User: What surface does this three-helix minibinder cover on its target, the DUF7718 domain-containing protein from Euryarchaeota archaeon? Here are the two chains.
Target: MEEAERQTVWLRKTERVDSLRIIRDGRVRFYSYTYRVKDRGRWKPVVRWDNYDSQPHVDKYDENGGLIEQRPAMAKELKEVVHLATIFRRNLMAMDLAEL
Starting binder: MESRIEKYKKLRRIREVLAEELDDDDAVYFLYILNTGRKEAFERAVEIAAEDSPGKSKEEVREAYERARRLL

Predicted starting complex, target first:
């Protein structure tokens, strides 16, 4: 049966990485790792890595939180996403993340 | 016969519709269920999203998912 694991890694009061993992038979079947920033009282996604279609994807969001790009990308672990978000912050939106 | 690109466009629309009223990460998990055809996980997905959506019942979440699925 599917079990959900949620985690939040706080980078700053206004920046975090949110994790949702769905586990079945002891294995992570679905993951979503989203770097979010707080803007004007609301948390907005900047970049998300997930595997919803059985292939790793990266999604990019505009200044208003709207999804503007979705492309295949390298699979990521939460630690890697936290590392990238810590270093590049909002610059993640502009980077060619599919190569990472 | 629907191409992979046309399927992605439909799933993107479903995700955008759901993100208007539900947690975006839970919407993406619903896309995973649609893409993999794992119908037995549907009720669990409703439970998860309801826990993440204060002010919405499981019935409201289920109805939102069913409405969005019709965009396929």
């Amino acid at each position: 049966m599917e079990e959900a694991e949620r985690q939040t890694v706080w980078l700053r009061k206004t920046e975090r990485v949110d994790s949702l993992r769905i586990i079945r038979d002891g294995r992570v079947r679905f993951y979503s790792y989203t770097y979010r920033v707080k803007d004007r009282g609301r948390w907005k996604p900047v970049v998300r890595w997930d595997n919803y279609d059985s292939q790793p994807h990266v999604d990019k969001y505009d200044e208003n939180g709207g999804l503007i790009e979705q492309r295949p990308a390298m699979a990521k672990e939460l630690k890697e996403v936290v590392h990238l978000a810590t270093i590049f912050r909002r610059n993640l939106m502009a980077m060619d993340l599919a190569e990472l | 016969m629907e191409s992979r690109i046309e399927k992605y466009k439909k799933l993107r629309r479903i995700r955008e519709v759901l993100a208007e009223e539900l947690d975006d990460d839970d919407a993406v998990y619903f896309l995973y269920i649609l893409n993999t055809g794992r119908k037995e996980a549907f009720e669990r997905a409703v439970e998860i999203a309801a826990e993440d959506s204060p002010g919405k019942s499981k019935e409201e979440v289920r109805e939102a998912y069913e409405r969005a699925r019709r965009l396929l």

Model: It covers a face built mostly from strands. The target's Leu20, Ile22, Phe30 and Tyr52 give it a greasy middle, ringed by positive charge from Arg6, Arg36 and Arg48. Acidic residues sit towards the edges: Glu2, Asp53 and Asp59. The binder's helix 2 crosses the middle, with helices 1 and 3 on either side. Structures and outcomes here are all computed by a prediction model; nobody has measured binding.

User: Take the starting design as the reference. What does a mutant with lysine in place of Arg4, valine in place of Tyr8, alanine in place of Arg12 and lysine in place of Arg44 do?

Model: It scores level with the reference, which stays. In helix 1, Arg4 and Tyr8 lose hydrogen bonds to the target's Gln55 and Asp53, and Arg12 loses its hold on the backbone of Leu67. In helix 3, Lys44 still rests against the target's Glu2. Perhaps these polar contacts at the rim contribute little, though four mutations together cannot show what each one does.

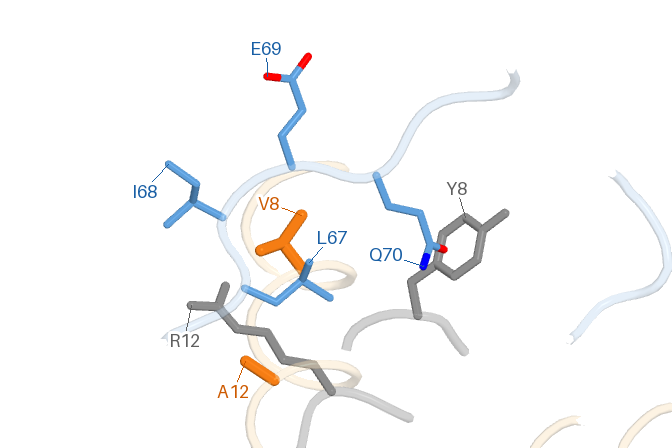
Valine in place of Tyr8 and alanine in place of Arg12, with the reference binder (gray) laid onto the mutant's pose (orange), near the target's Leu67, Ile68, Glu69 and Gln70 (blue). Each close-up shows one of several predicted models, with close polar atoms joined by dashes; only those that persist from model to model count as bonds in the text.

User: Asp25 is in helix 2. What about methionine in place of Asp25?

Model: The modelled interface deteriorates, and the reference stays. Asp25 forms salt bridges with the target's Arg36 and Arg48 and hydrogen bonds to Ser32 and Thr34. The model does not settle on a reliable placement for the mutant, so its new contacts can't be read. A likely reason is charge: methionine cannot pair with those arginines.

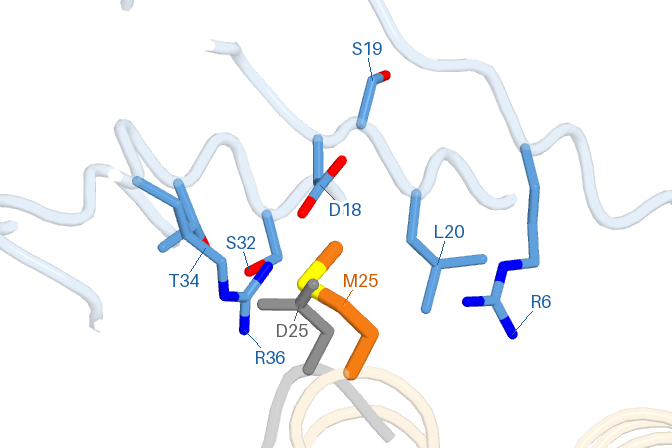
Methionine in place of Asp25, near the target's Arg6, Asp18, Ser19, Leu20, Ser32, Thr34 and Arg36.

User: One turn further along helix 2, Tyr29 lies against the target's Ile22 and Phe30. What does methionine in place of Tyr29 do?

Model: It brings a large predicted gain, and this mutant becomes the reference. Met29 lies against the target's Leu20 and Phe30, while the neighbouring Tyr32 picks up Ile22. My inference is that this greasy patch prefers a flexible, fully nonpolar side chain to a ring with a hydroxyl.

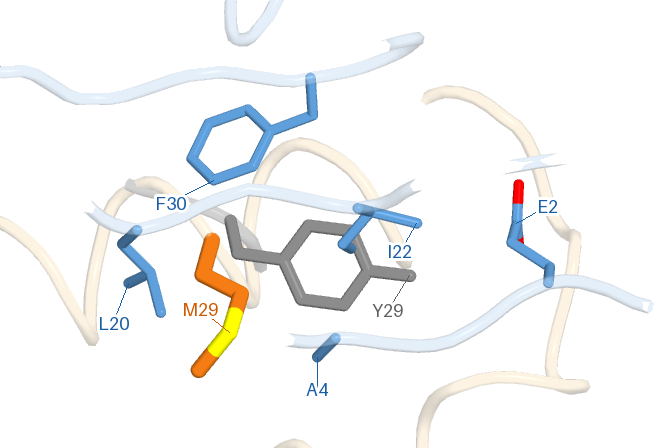
Methionine in place of Tyr29, near the target's Glu2, Ala4, Leu20, Ile22 and Phe30.

User: Now asparagine in place of Asp24, at the start of helix 2, together with methionine in place of Glu40 in helix 3?

Model: This mutant scores far below the reference, which is kept. Asp24 has a salt bridge with the target's Arg48 and a hydrogen bond to Tyr61. Glu40 touches the target's Glu2, despite their matching charges. No dependable pose emerges for the mutant. Losing the charge pair with Arg48 may hurt, but the two mutations are not separated.

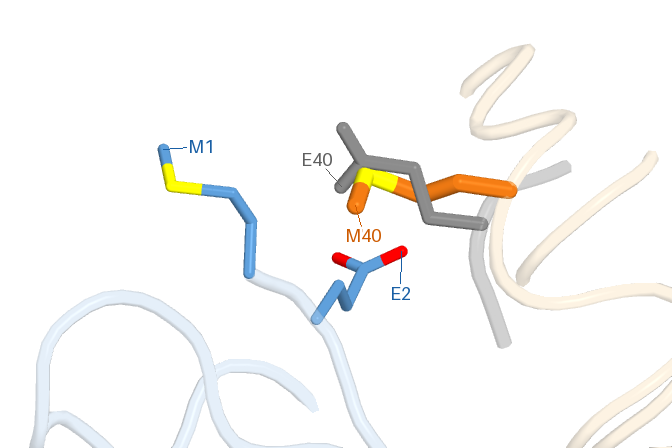
Methionine in place of Glu40, laid onto the reference's pose, near the target's Met1 and Glu2.

User: What if aspartate replaces Val28 in helix 2 and arginine replaces Asp52 in helix 3?

Model: There is a large predicted loss, so the reference is unchanged. Val28 lies against the target's Phe30, Arg48 and Tyr52, and Asp52 forms a salt bridge with Arg6. The mutant's pose is too uncertain to interpret. Both changes look unfavorable on paper, one putting a charge among greasy contacts and the other setting arginine against arginine, but their shares can't be told apart.

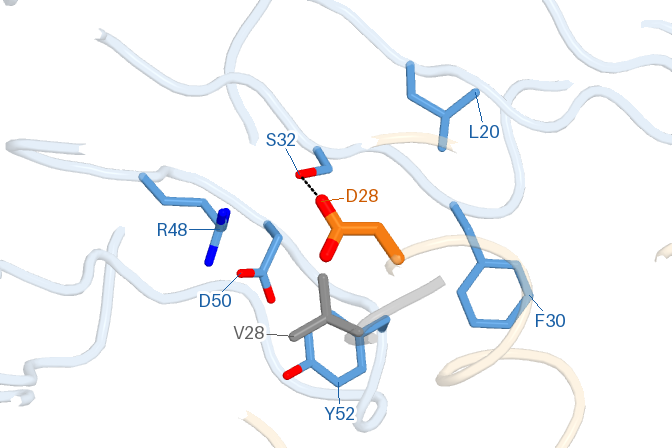
Aspartate in place of Val28, near the target's Leu20, Phe30, Ser32, Arg48, Asp50 and Tyr52.

User: Back to position 25, where Asp25 now pairs with the target's Arg6 and Arg36. Does glutamine in place of Asp25 behave differently?

Model: The mutant scores below the reference, which stays. Gln25 does make contact, touching the target's Leu20 and Ser32 and hydrogen-bonding to Ser32. It has no charge, however, and both salt bridges from this position disappear. As with methionine, the missing negative charge is the likeliest reason.

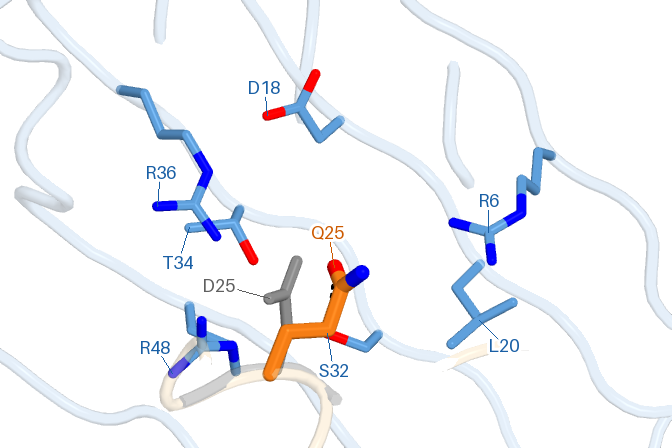
Glutamine in place of Asp25, near the target's Arg6, Asp18, Leu20, Ser32, Thr34, Arg36 and Arg48.

User: And alanine in place of Met29?

Model: The modelled interface deteriorates sharply, and the reference is retained. Met29 reaches both Leu20 and Phe30 on the target, whereas Ala29 keeps only Phe30. Size is the probable reason: alanine is nonpolar too, but too short to cover the patch.

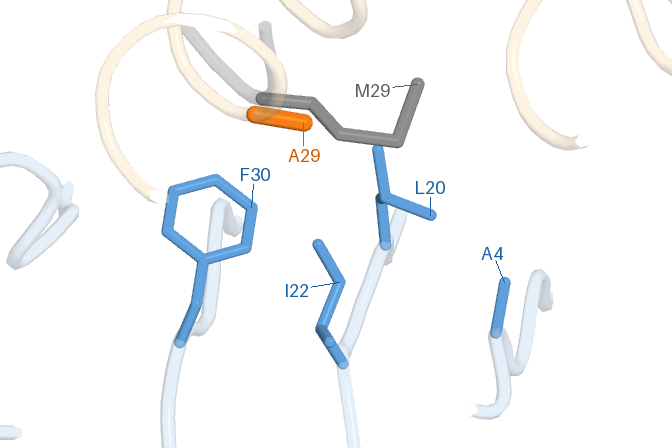
Alanine in place of Met29, near the target's Ala4, Leu20, Ile22 and Phe30.

User: Arg38 sits in the loop between helices 2 and 3, with a salt bridge to the target's Glu2. What does asparagine in place of Arg38 do?

Model: The score hardly moves, and the reference stays. Asn38 only grazes the target's Glu2 and Arg24. Arg38 attracts Glu2 but also sits close to the like-charged Arg24, so the mutation may give up a benefit and a cost of similar size.

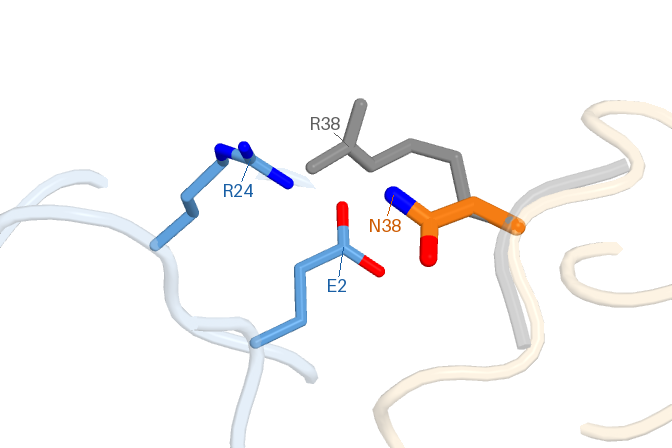
Asparagine in place of Arg38, near the target's Glu2 and Arg24.

User: In helix 2, Leu31 rests on the target's Tyr52. How does tyrosine in place of Leu31 fare?

Model: Far below the reference, which remains in place. The model finds no trustworthy pose, so what Tyr31 would touch is unknown. Tyrosine is bulkier than leucine and carries a polar hydroxyl, and there may be no room for it beside Tyr52.

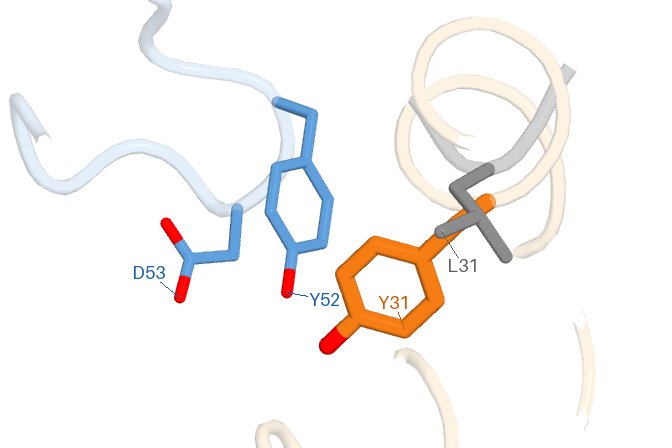
Tyrosine in place of Leu31, laid onto the reference's pose, near the target's Tyr52 and Asp53.

User: What about threonine in place of Asp25 combined with leucine in place of Glu40?

Model: A large predicted loss follows, and the reference stands. Asp25's salt bridges with the target's Arg6 and Arg36 cannot be made by threonine, which is uncharged. Glu40's contact with Glu2 is also altered, but the pose is unreliable. The result fits a need for acid at position 25, without proving that this mutation alone is to blame.

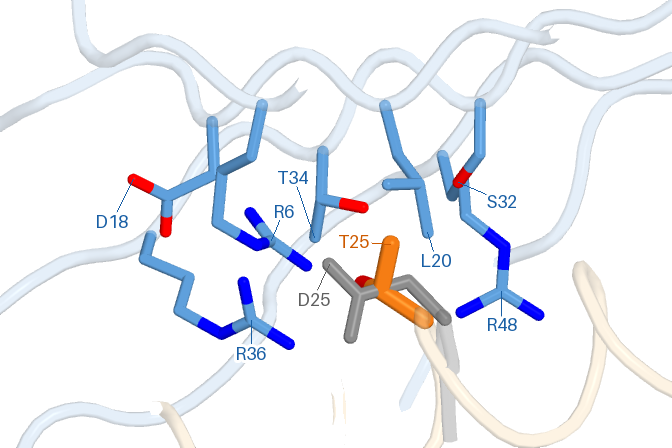
Threonine in place of Asp25, laid onto the reference's pose, near the target's Arg6, Asp18, Leu20, Ser32, Thr34, Arg36 and Arg48.

User: Then arginine in place of Tyr8 in helix 1, with phenylalanine in place of Ile48 in helix 3?

Model: The modelled interface improves, and this mutant is the new reference. Arg8 gives up a hydrogen bond to the target's Gln70 and lightly touches Asp53 and Gln55. Phe48 keeps Ile48's neighbors: Ala4, Glu5, Arg6 and Leu20. A larger nonpolar side chain may cover them better, but the pair was not split, so neither mutation earns the credit alone.

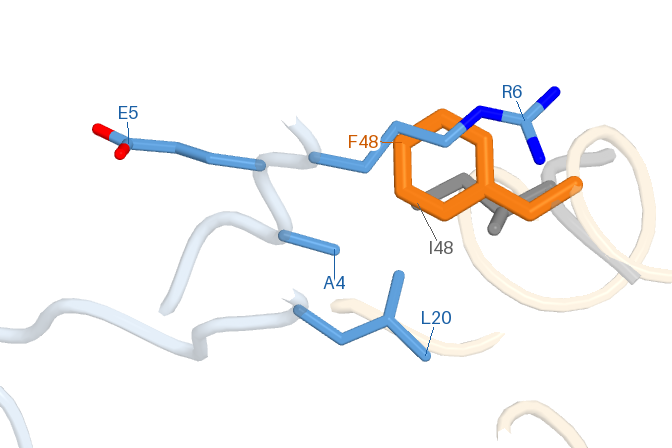
Phenylalanine in place of Ile48, near the target's Ala4, Glu5, Arg6 and Leu20.

User: Arg12, also in helix 1, only brushes the target's Tyr52 and Gln70. What does leucine in place of Arg12 change?

Model: Almost nothing: it scores on a par with the reference, which is kept. Leu12 brushes the same two residues. With so little contact before or after, the side chain's charge probably matters little here.

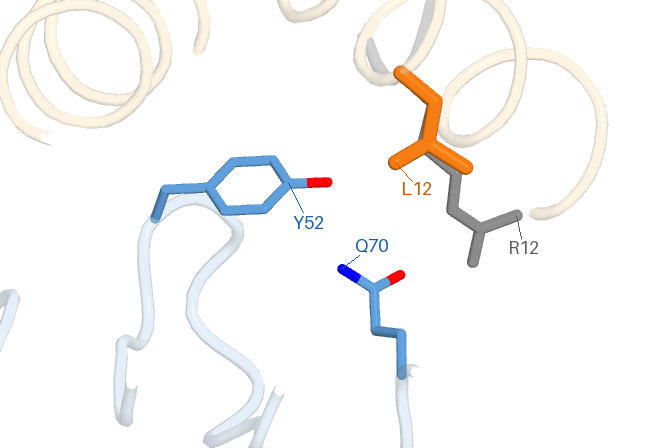
Leucine in place of Arg12, near the target's Tyr52 and Gln70.

User: Asn35 lies near the end of helix 2, lightly touching the target's Tyr52, Asp53 and Ser54. Is aspartate in place of Asn35 much of a change?

Model: It is a small change chemically, but the predicted loss is large, and the reference stays. The mutant has no dependable pose. One plausible reason is repulsion, since the mutation sets a negative charge near the target's Asp53.

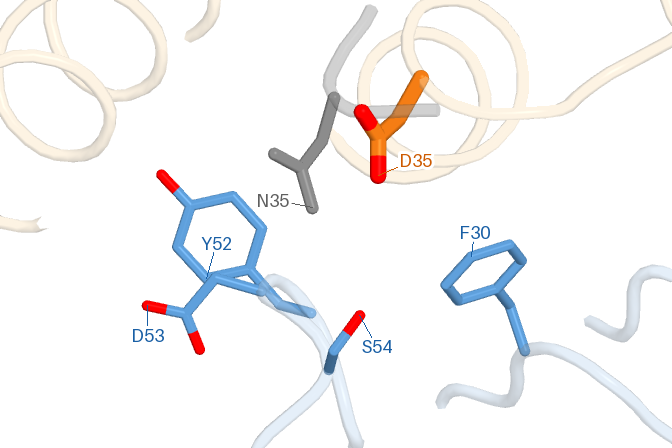
Aspartate in place of Asn35, near the target's Phe30, Tyr52, Asp53 and Ser54.

User: What about histidine in place of Asp26 in helix 2, where Asp26 grazes the target's Leu20?

Model: This mutant scores above the reference and replaces it. His26 makes only slight contact with the target's Arg6 and Leu20. Elsewhere, the binder's Asp23 gains a salt bridge with Arg6, while Asp24 loses its hydrogen bond to Tyr61. These mixed shifts don't clearly explain the gain.

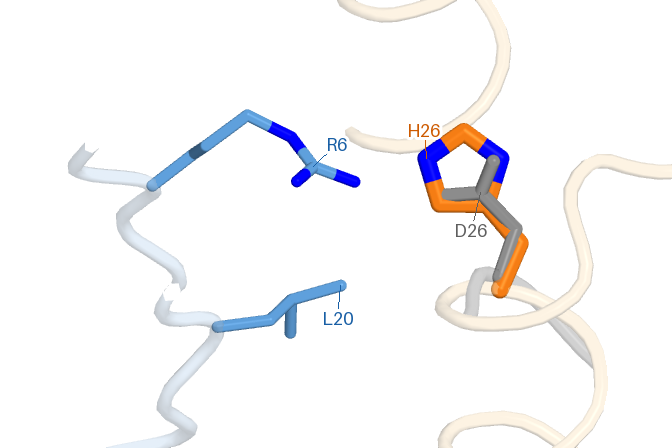
Histidine in place of Asp26, near the target's Arg6 and Leu20.

User: Position 31 again: valine in place of Leu31?

Model: The mutant falls far below the reference, which stays. Val31 still rests on the target's Tyr52, so that contact doesn't account for the drop. Asp24 does lose a salt bridge with Arg36, and Asn35 a hydrogen bond to the backbone of Tyr52. Valine's smaller size may be the cause, but that is tentative.

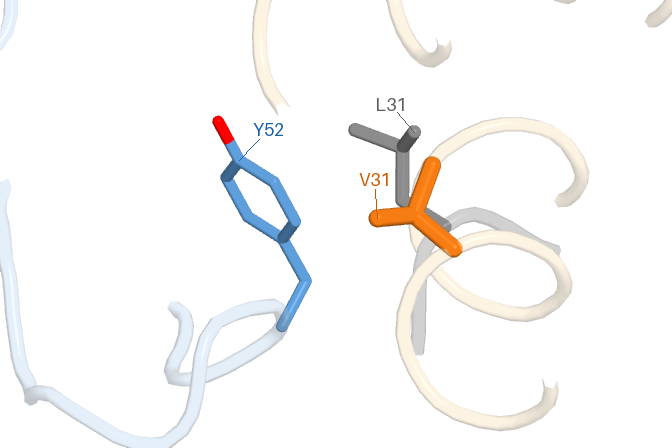
Valine in place of Leu31, near the target's Tyr52.

User: And valine in place of Leu31 once more, now with alanine in place of Ile5, alanine in place of Val28 and asparagine in place of Arg38?

Model: The modelled interface improves, and this mutant becomes the reference. Ala28 keeps the target's Phe30 and Tyr52 but drops Arg48 and Asp50. Val31 stays on Tyr52, Asn38 hydrogen-bonds to Glu2, and position 5 has no steady contact either way. Arg15 gains a salt bridge with Asp50. Since valine at 31 alone is a large loss, its companions presumably compensate, but which of them does so is unresolved.

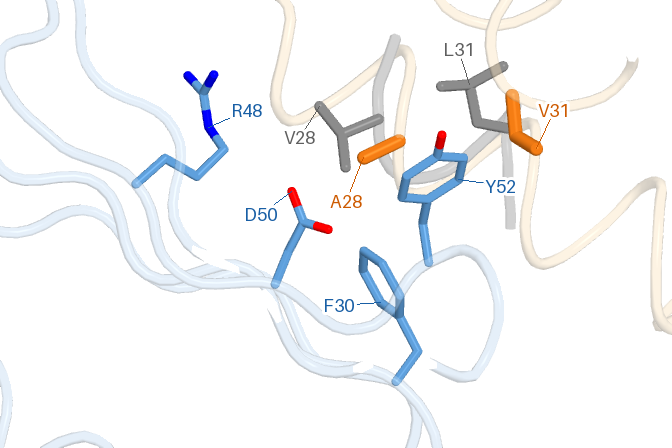
Alanine in place of Val28 and valine in place of Leu31, near the target's Phe30, Arg48, Asp50 and Tyr52.

User: Which design is the overall best, and how does it hold the target?

Model: The last mutant is, with a large predicted gain over the starting design. In its confident model, Met29 covers the target's Ala4, Leu20, Ile22 and Phe30. Asp24 and Asp25 pair with Arg48, and Asp25 also with Arg36. Glu51 and Asp52 pair with Arg6, and Arg15 with Asp50 and Asp59.
Final binder: MESRAEKRKKLRRIREVLAEELDDDHAAMFVYILNTGNKEAFERAVEFAAEDSPGKSKEEVREAYERARRLL

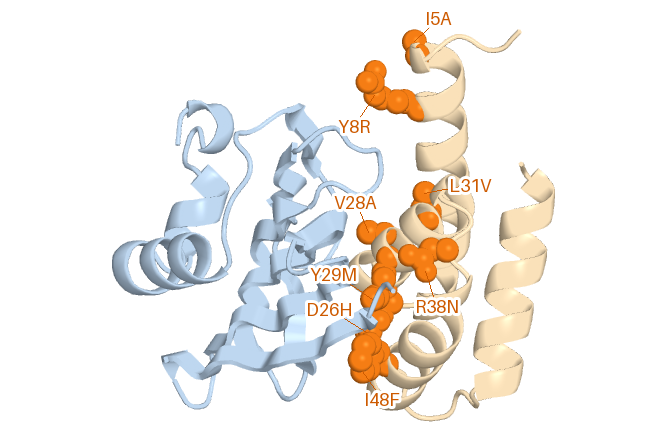
The whole final complex, with the target in pale blue, the binder in pale orange and the side chains that differ from the start as orange spheres.

User: So what does this target want from a binder?

Model: The predictions favor a greasy center flanked by well-placed charge. Position 29 carries much of the interface and wants a long, nonpolar side chain: methionine scores above both tyrosine and alanine. Position 25 wants an acid facing the target's arginines, as every uncharged replacement scores lower, though threonine was tried only alongside another mutation.

Position 35 favors asparagine, and a negative charge near the target's Asp53 is best avoided. Beside Tyr52, position 31 wants a modest aliphatic side chain. Tyrosine fares badly, and valine does well only with its companion mutations. Small nonpolar residues suit position 28 in the designs that score well, while aspartate there appears only in a failing pair.

Phenylalanine at 48 and arginine at 8 are favored together, and histidine at 26 on its own, for reasons the contacts leave open. Acids at 24 and 52 face arginines and look worth keeping, but neither was tested alone, and nor was Glu40. Positions 12 and 38 tolerate change, which makes them freer places to vary.